# Interface substitutions in a minibinder against a bacterial DUF2442 domain-containing protein

Target, a bacterial DUF2442 domain-containing protein: MVKITHLEVLEPFQLHLVFDDGVEKIIDGTQFIGEDSFTKPLADPLYFKQVQIYKNGRGIYWSNDYDICPDNLRYYIHAIETRSLQTTQVA

Starting binder, 80 residues: GPSGESEEELVERLKEVGEEFKEGYEKMKKEIEENPEKLPEEDDEIWDFIFKYAPPNPNMSLQRLFKRLYEKIKKKVEEQ

Folding the sequences together gives this model.
């Protein structure tokens, strides 16, 4: 399992993440907003920005116990932008 | 920190989001009850154990709820 080393909320609903393999992603967090008790509160930008990293880097979570594991964020969730420190593509 | 919710209350929260989460919980509970001596003791190993039972869902892992369930089940087995 990859670990998260940095998290910042950009705009009301964007997640800027850095992983321990050197990959950096910006993810559109509106895709997590749903109708259940775990995901419905995310529609409030003041609540959304309260997201935290687990101490061990094993995910991001909100106070109602909604969480997303690092492998989902790294490999399965589509990013607005992805950068790698060790792999530079010609812009 | 320790959860105040019972195992049954945590299960009801899992069922809200789908049967695949309930199935993962049932498999984890069976493994704990049948092989308590094989349970991991180190925190990183506990998380790796829990991850095996959390279903593949790209937008939701609920690993925290699964860890709370793990702790509740393990405590009950240790008290027997």
């Amino acid at each position: 399992m990859v670990k998260i080393t940095h998290l910042e909320v950009l705009e009301p609903f964007q997640l800027h993440l850095v992983f321990d393999d050197g990959v950096e992603k910006i993810i559109d967090g509106t895709q997590f907003i749903g109708e259940d008790s775990f995901t419905k509160p995310l529609a409030d930008p003041l609540y959304f920005k309260q997201v935290q990293i687990y101490k061990n880097g094993r995910g991001i979570y909100w106070s109602n116990d909604y969480d997303i594991c690092p492998d989902n964020l790294r490999y399965y969730i589509h990013a607005i932008e992805t950068r790698s420190l060790q792999t530079t593509q010609v812009a | 920190g320790p959860s105040g919710e019972s195992e049954e209350e945590l299960v009801e929260r899992l069922k809200e989001v789908g049967e695949e989460f309930k199935e993962g919980y049932e498999k984890m509970k069976k493994e704990i009850e049948e092989n308590p001596e094989k349970l991991p003791e180190e925190d990183d190993e506990i998380w790796d154990f829990i991850f095996k039972y959390a279903p593949p869902n790209p937008n939701m892992s609920l690993q925290r709820l699964f860890k709370r369930l793990y702790e509740k089940i393990k405590k009950k087995v240790e008290e027997q």

All structures and outcomes below are computational predictions, and none has been checked by experiment.

## Arg13 to Ile

Changing binder Arg13 to Ile is predicted to be severely damaging. In the starting design this first-helix arginine lies against target Phe38, hydrogen-bonds to the backbone of target Asn64 and forms a salt bridge with target Asp65. Isoleucine can supply neither polar interaction, which may explain why the variant has no reliable bound arrangement. The starting design remains the running best.

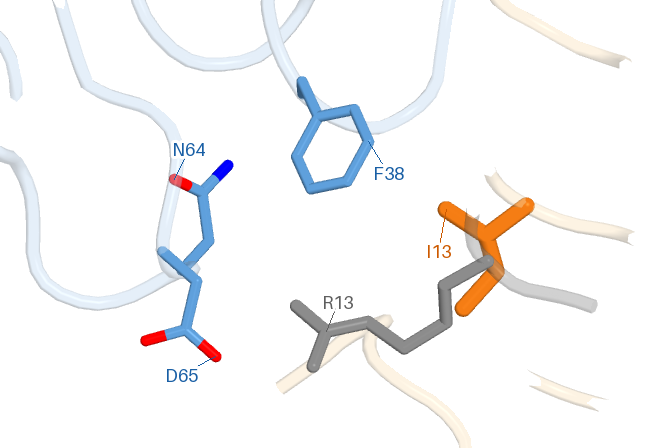
Arg13 to Ile beside target Phe38, Asn64 and Asp65, with the old side chain gray, the new one orange and target residues blue. Only one of the repeated predictions is pictured each time, with dashes for its possible hydrogen bonds; the text goes by what most predictions agree on, which may be fewer bonds.

## Ser61 to Tyr and Arg68 to Tyr

With binder Ser61 and Arg68 both changed to Tyr, the design ranks far lower. Ser61, in the loop before the fourth helix, pairs backbone to backbone with target Asp67 and touches target Ile68 and Cys69. Arg68, on that helix, forms a salt bridge with target Asp65. The variant cannot be placed with confidence. Crowding at the loop and loss of the charge pair are both plausible causes.

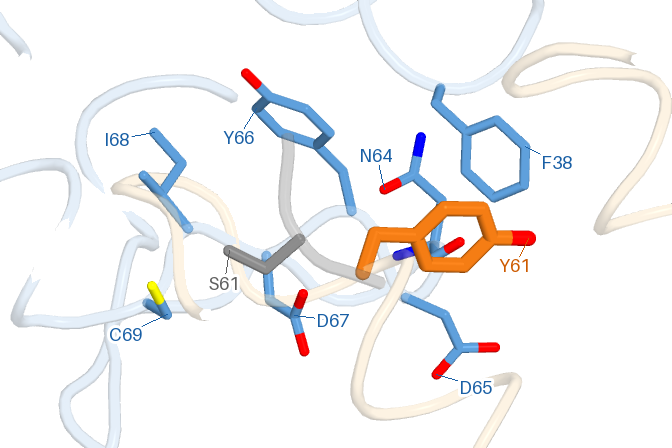
Ser61 to Tyr, overlaid on the earlier design's pose, with target Phe38 and Asn64 through Cys69.

## Arg13 to Lys and Leu62 to Gly

The variant combining binder Arg13 to Lys and Leu62 to Gly underperforms in silico. Lysine keeps the contact with target Phe38 and the salt bridge with target Asp65, but not the hydrogen bond to target Asn64. In the loop, glycine retains the backbone bond to target Asp67 while giving up leucine's packing against Phe38. Binder Gln63 and Arg64 also lose contact with target Arg58 and Tyr54, respectively, although binder Trp47 reaches target Asn56. The complex persists, perhaps helped by the retained positive charge, but the cost cannot be assigned to either substitution.

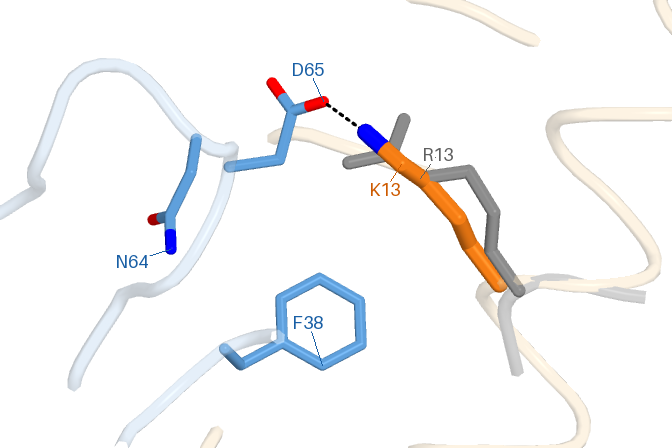
Arg13 to Lys with target Phe38, Asn64 and Asp65.

## Asp48 to Gly and Arg64 to Glu

The predicted effect of binder Asp48 to Gly together with Arg64 to Glu is strongly negative. Asp48, on the third helix, pairs with target Arg58. Binder Arg64, on the fourth, pairs with target Asp65 and rests against target Tyr54. The substitutions remove these salt bridges, bring an acid toward Asp65 and put a flexible glycine in a helix. Any of these could account for the lack of a dependable model of the complex.

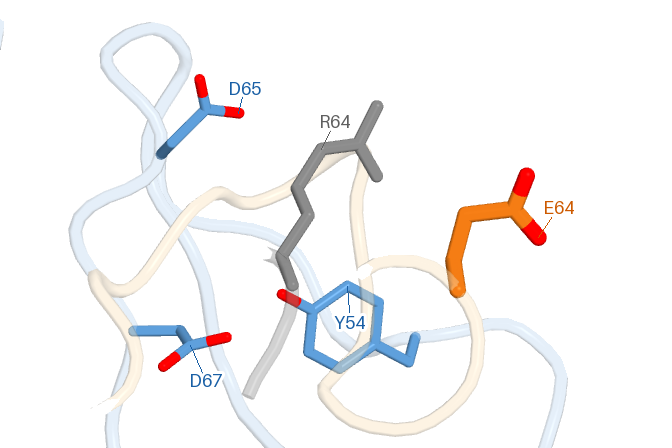
Arg64 to Glu, overlaid on the earlier design's pose, with target Tyr54, Asp65 and Asp67.

## Gln63 to Leu

Replacing binder Gln63 with Leu is predicted to be very harmful. At the start of the fourth helix, glutamine hydrogen-bonds through its side chain to the backbone of target Arg58, and through its own backbone to target Asp67. Leucine is branched and entirely nonpolar. With the variant's placement uncertain, the contacts do not reveal whether its shape or its polarity is the problem.

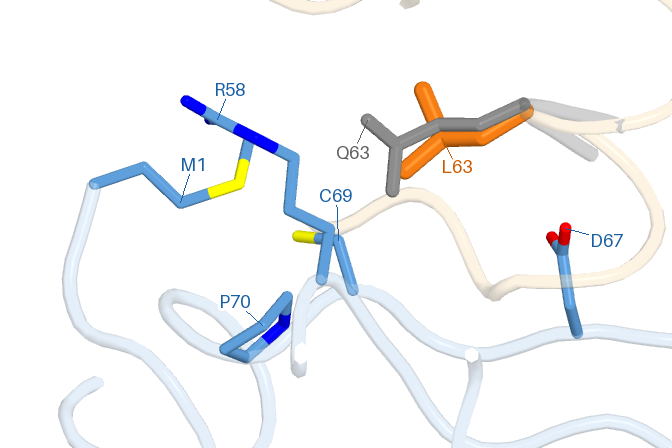
Gln63 to Leu, overlaid on the earlier design's pose, with target Met1, Arg58, Asp67, Cys69 and Pro70.

## Arg13 to His and Glu16 to Ile

Binder Arg13 to His with Glu16 to Ile ranks far below the running best. Histidine is shorter than arginine and mostly neutral, so it is a poor partner for target Asp65. Glu16, on the same helix, hydrogen-bonds to target Ser37 but sits near the like charge of target Asp36, and isoleucine would remove both the bond and the repulsion. No trustworthy complex emerges. This fits a need for positive charge at binder position 13 without isolating it.

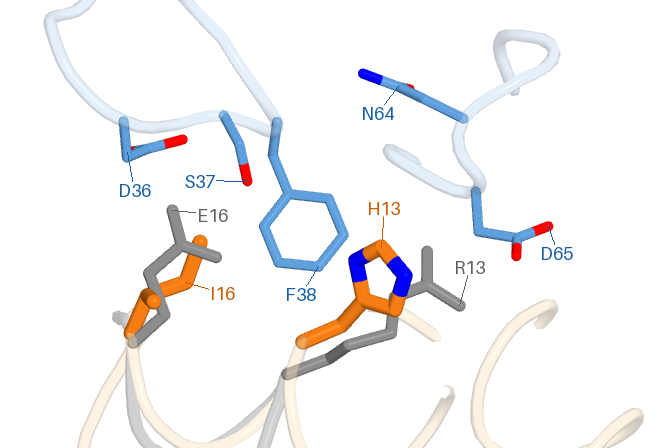
Arg13 to His and Glu16 to Ile with target Asp36, Ser37, Phe38, Asn64 and Asp65.

## Arg13 to Ile and Gln63 to Tyr

Pairing binder Arg13 to Ile with Gln63 to Tyr is predicted to be highly damaging. The arginine's links to target Asn64 and Asp65 are removed, as is the amide that reaches the backbone of target Arg58, and the binding mode becomes uncertain. Arg13 to Ile does comparable harm alone, so this variant says little about tyrosine at binder position 63.

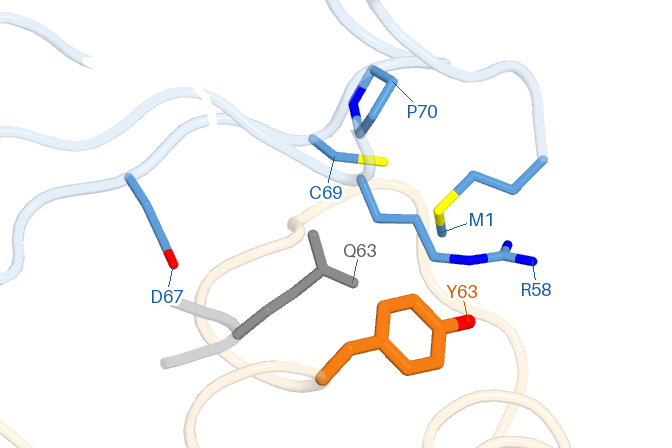
Gln63 to Tyr with target Met1, Arg58, Asp67, Cys69 and Pro70.

## Leu62 to Ile and Leu65 to Met

Substituting binder Leu62 with Ile and Leu65 with Met has a large negative predicted effect. Both leucines, in the loop and the fourth helix respectively, lie against target Phe38. The replacements are still hydrophobic, yet the variant has no well-defined position on the target. The fit around this ring may depend on shape, as isoleucine branches nearer the backbone and methionine is unbranched and more flexible.

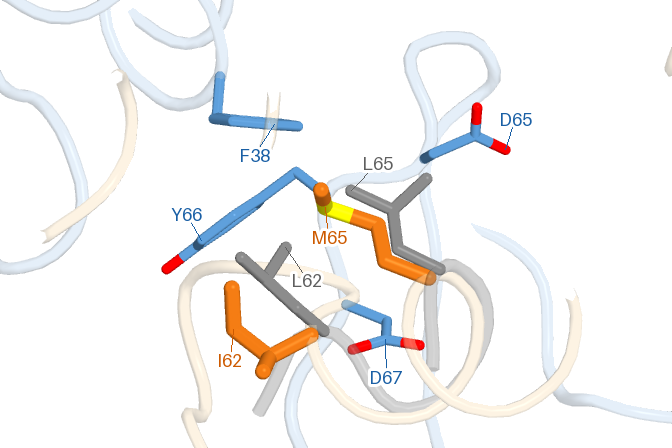
Leu62 to Ile and Leu65 to Met, overlaid on the earlier design's pose, with target Phe38, Asp65, Tyr66 and Asp67.

## Asp44 to Ala and Gln63 to Glu

A variant carrying binder Asp44 to Ala and Gln63 to Glu underperforms badly in silico. Asp44, on the third helix, has no consistent contact with the target in the running best. Glutamate keeps glutamine's shape but cannot donate a side-chain hydrogen bond, and it adds negative charge near target Asp67. That is a possible reason why no convincing complex forms, though the alanine may also contribute.

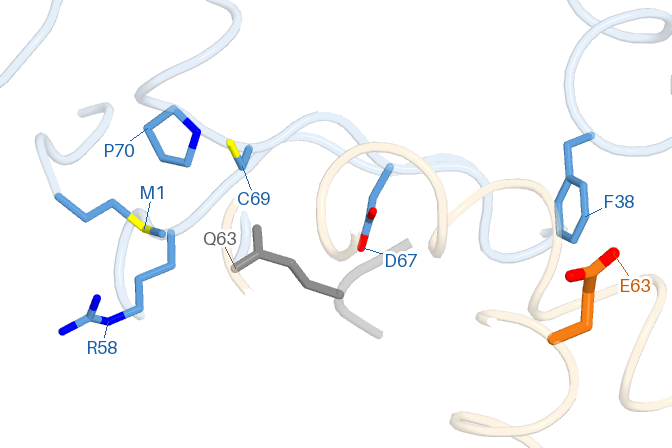
Gln63 to Glu, overlaid on the earlier design's pose, with target Met1, Phe38, Arg58, Asp67, Cys69 and Pro70.

## Ser61 to Asp

Changing binder Ser61 to Asp is predicted to be harmful. Aspartate preserves the backbone pairing with target Asp67 and the packing against target Ile68 and Cys69, and it adds hydrogen bonds to target Asn72 and the Cys69 backbone. The contacts therefore do not explain the decline. One possibility is that enclosing a charge near Asp67 costs more than the new bonds return.

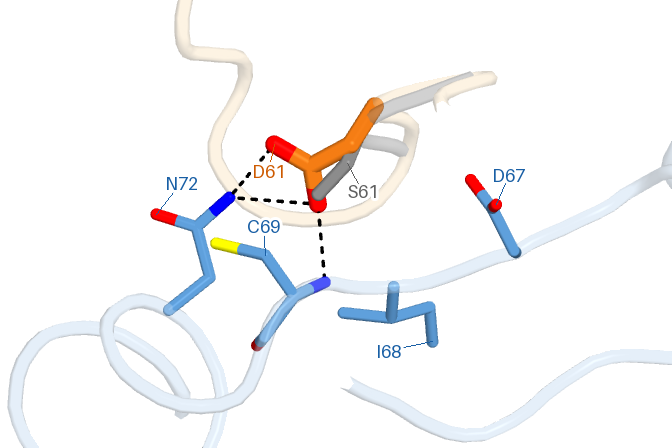
Ser61 to Asp with target Asp67, Ile68, Cys69 and Asn72.

## Pro58 to Trp

With binder Pro58 changed to Trp, the design ranks much lower. This loop proline only grazes target Ile68, Asn72, Tyr76 and Ile77, and the larger tryptophan yields no credible complex. Proline restricts the backbone, so it may serve to shape the loop. Tryptophan could also simply be too bulky here.

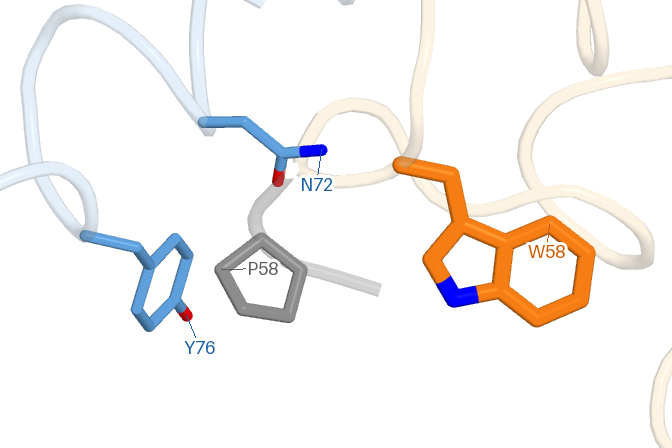
Pro58 to Trp, overlaid on the earlier design's pose, with target Asn72 and Tyr76.

## Glu16 to Ala and Asn57 to Val

Together, binder Glu16 to Ala and Asn57 to Val are predicted to be very damaging. Alanine cannot keep the hydrogen bond to target Ser37. Asn57 bonds to target Asn72 through its backbone, which valine could in principle do, but a β-branched residue may disfavor the loop's conformation. The variant is not reliably placed, and the starting design is still the running best.

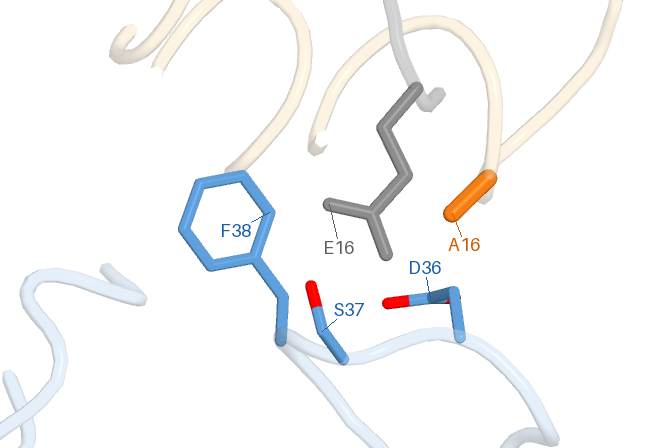
Glu16 to Ala with target Asp36, Ser37 and Phe38.

## Met60 to Tyr and Gln63 to Tyr

Changing binder Met60 and Gln63 both to Tyr is predicted to be advantageous. In the loop, Met60 touches only target Tyr66. Tyr60 keeps that contact, extends over target Asp36 and Thr39, and hydrogen-bonds to Asp36, so a ring with a polar tip appears to suit this partly polar patch. Binder Glu16 also settles against target Asp36 and Ser37.

Binder Tyr63 retains the backbone bond to target Asp67 and exchanges the bond to target Arg58 for packing against target Cys69. The Arg58 bond is thus dispensable in this setting. Neither tyrosine can be credited alone, and both carry forward into the new running best.

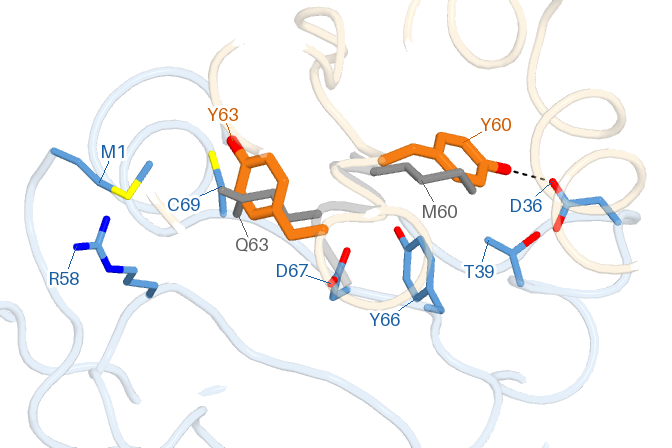
Met60 to Tyr and Gln63 to Tyr with target Met1, Asp36, Thr39, Arg58, Tyr66, Asp67 and Cys69.

## Arg13 to Lys and Asn59 to Trp

Binder Arg13 to Lys with Asn59 to Trp ranks far lower than the running best. Asn59, in the loop, touches target Phe32 and bonds through its backbone to target Tyr66. The variant's position on the target is unresolved. Since an earlier Lys13 variant kept a defined complex, the bulk of tryptophan is a suspect, but lysine's weaker hold near target Asn64 may share the blame.

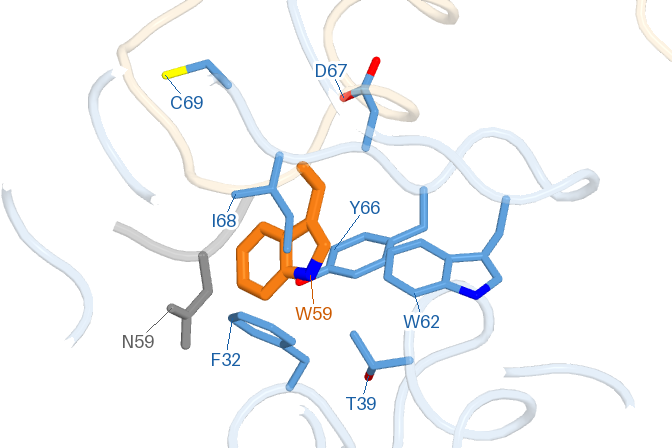
Asn59 to Trp, overlaid on the earlier design's pose, with target Phe32, Thr39, Trp62 and Tyr66 through Cys69.

## Trp47 to Phe and Asn59 to Tyr

The variant with binder Trp47 to Phe and Asn59 to Tyr outperforms the running best in silico. On the third helix, phenylalanine keeps tryptophan's packing against target Tyr54 and Arg58 but loses target Asn56. Binder Tyr59 preserves the contacts with target Phe32 and Tyr66 and also reaches target Gln31 and Ile77. A single ring may fill this largely hydrophobic site better than asparagine does, though the substitutions are not tested separately. Both are kept.

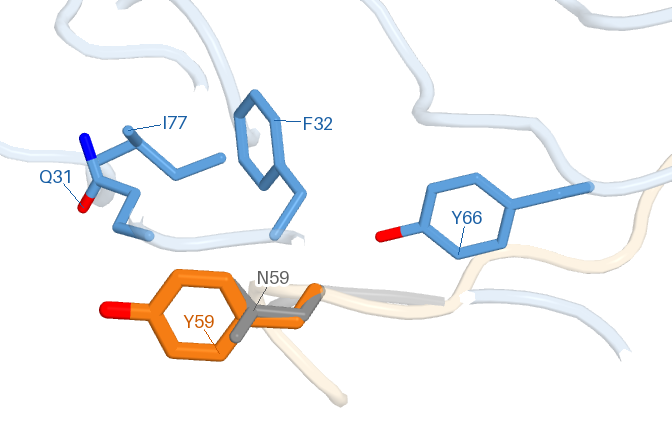
Asn59 to Tyr with target Gln31, Phe32, Tyr66 and Ile77.

## Phe47 to Thr and Arg64 to Met

For binder Phe47 to Thr combined with Arg64 to Met, the predicted effect is sharply negative. Threonine lacks the ring that covers target Tyr54 and Arg58. Methionine might imitate arginine's packing against target Tyr54 and Tyr61, but it cannot form the salt bridge with target Asp65. Either loss could explain why the modelled complex is unreliable.

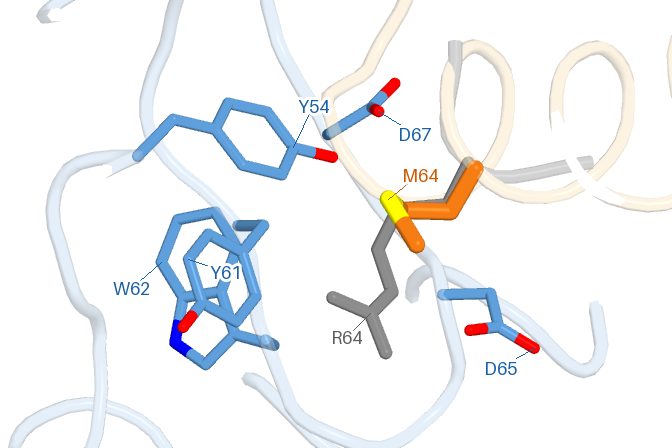
Arg64 to Met, overlaid on the earlier design's pose, with target Tyr54, Tyr61, Trp62, Asp65 and Asp67.

## Leu65 to Lys

Replacing binder Leu65 with Lys is predicted to be harmful. Like leucine, lysine lies against target Phe38 and Asp65, and it adds a salt bridge with the latter. However, binder Arg13 loses its contacts with target Asn64 and Asp65 and bonds to target Ser37 instead, while binder Leu62 gains contact with target Tyr66. The new charge appears to displace an existing partner from an aspartate already surrounded by arginines.

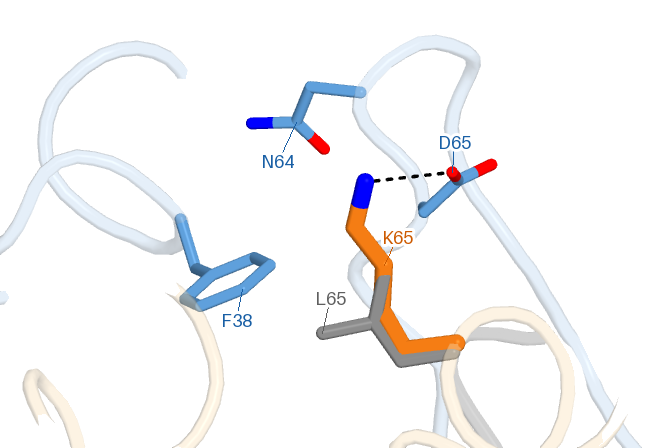
Leu65 to Lys with target Phe38, Asn64 and Asp65.

## Tyr63 to His

Changing binder Tyr63 to His is predicted to be helpful. In the running best, the tyrosine now leans on target Tyr54. Histidine lies against target Cys69 instead and keeps the backbone bond to target Asp67. A smaller polar ring may fit more comfortably here, although the contacts alone do not establish why. This variant becomes the running best.

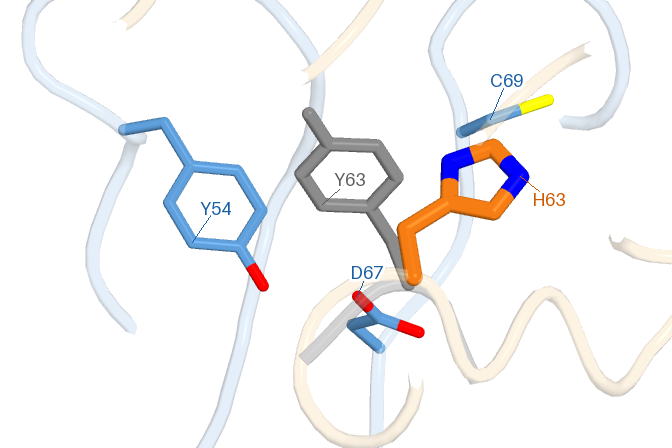
Tyr63 to His with target Tyr54, Asp67 and Cys69.

## Asp48 to His and Arg68 to Lys

With binder Asp48 changed to His and Arg68 to Lys, the design ranks lower. His48 reduces the salt bridge with target Arg58 to a hydrogen bond. Lys68 keeps the charge pairing with target Asp65 but not arginine's packing against it. Binder Asp44, which engages the target in the running best, loses its salt bridge with target Lys3 and its backbone bond to Arg58. Both sites seem weakened, and neither substitution is kept.

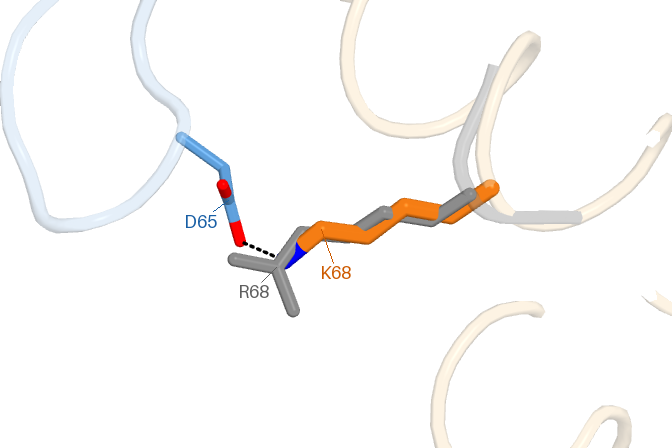
Arg68 to Lys with target Asp65.

## Final design and the target's preferences

The best design overall carries Trp47 to Phe, Asn59 to Tyr, Met60 to Tyr and Gln63 to His, the last by way of Tyr. It ranks far higher than the starting design, and its interface is predicted with confidence.

Final binder: GPSGESEEELVERLKEVGEEFKEGYEKMKKEIEENPEKLPEEDDEIFDFIFKYAPPNPYYSLHRLFKRLYEKIKKKVEEQ

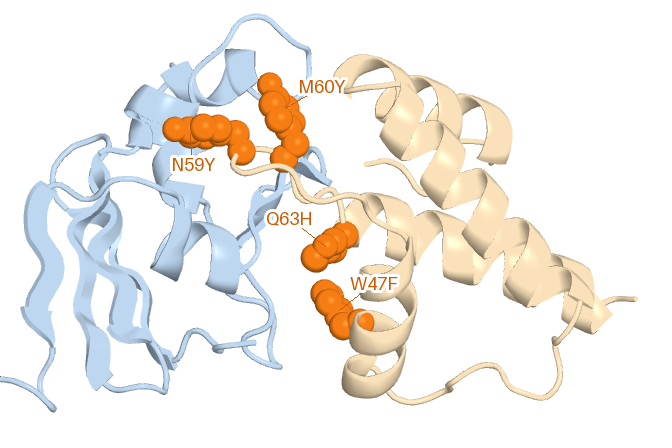
The final complex, with the target pale blue, the binder pale orange and side chains that differ from the start as orange spheres.

The predictions favor a binder whose residues 59 to 64 run along the target strand, making backbone hydrogen bonds to Tyr66 and Asp67. On the binder, this stretch does best with proline just before it at 58, tyrosine at 59 against target Phe32, and tyrosine at 60 against target Asp36, Thr39 and Tyr66. Small, neutral serine is preferred at 61, and histidine at 63 beside target Cys69.

Around target Asp65, the models favor binder arginines at 13, 64 and 68, with the most direct evidence at 13. Neighboring target Phe38 is best covered by binder Val17, Leu62 and Leu65, while binder Glu16 bonds to target Ser37. The binder's third helix offers an aromatic ring at 47 to target Tyr54 and Arg58, and aspartates at 44 and 48 to target Arg58, with Asp44 also reaching target Lys3.

Single substitutions argue against isoleucine at binder position 13, tryptophan at 58, aspartate at 61, leucine at 63 and lysine at 65. Paired substitutions suggest, less firmly, avoiding loss of charge at 48 or 64, tryptophan at 59 and reshaping of the leucines. An added hydrogen bond or salt bridge is not enough to improve predicted binding, especially where it brings like charges together or displaces an existing partner.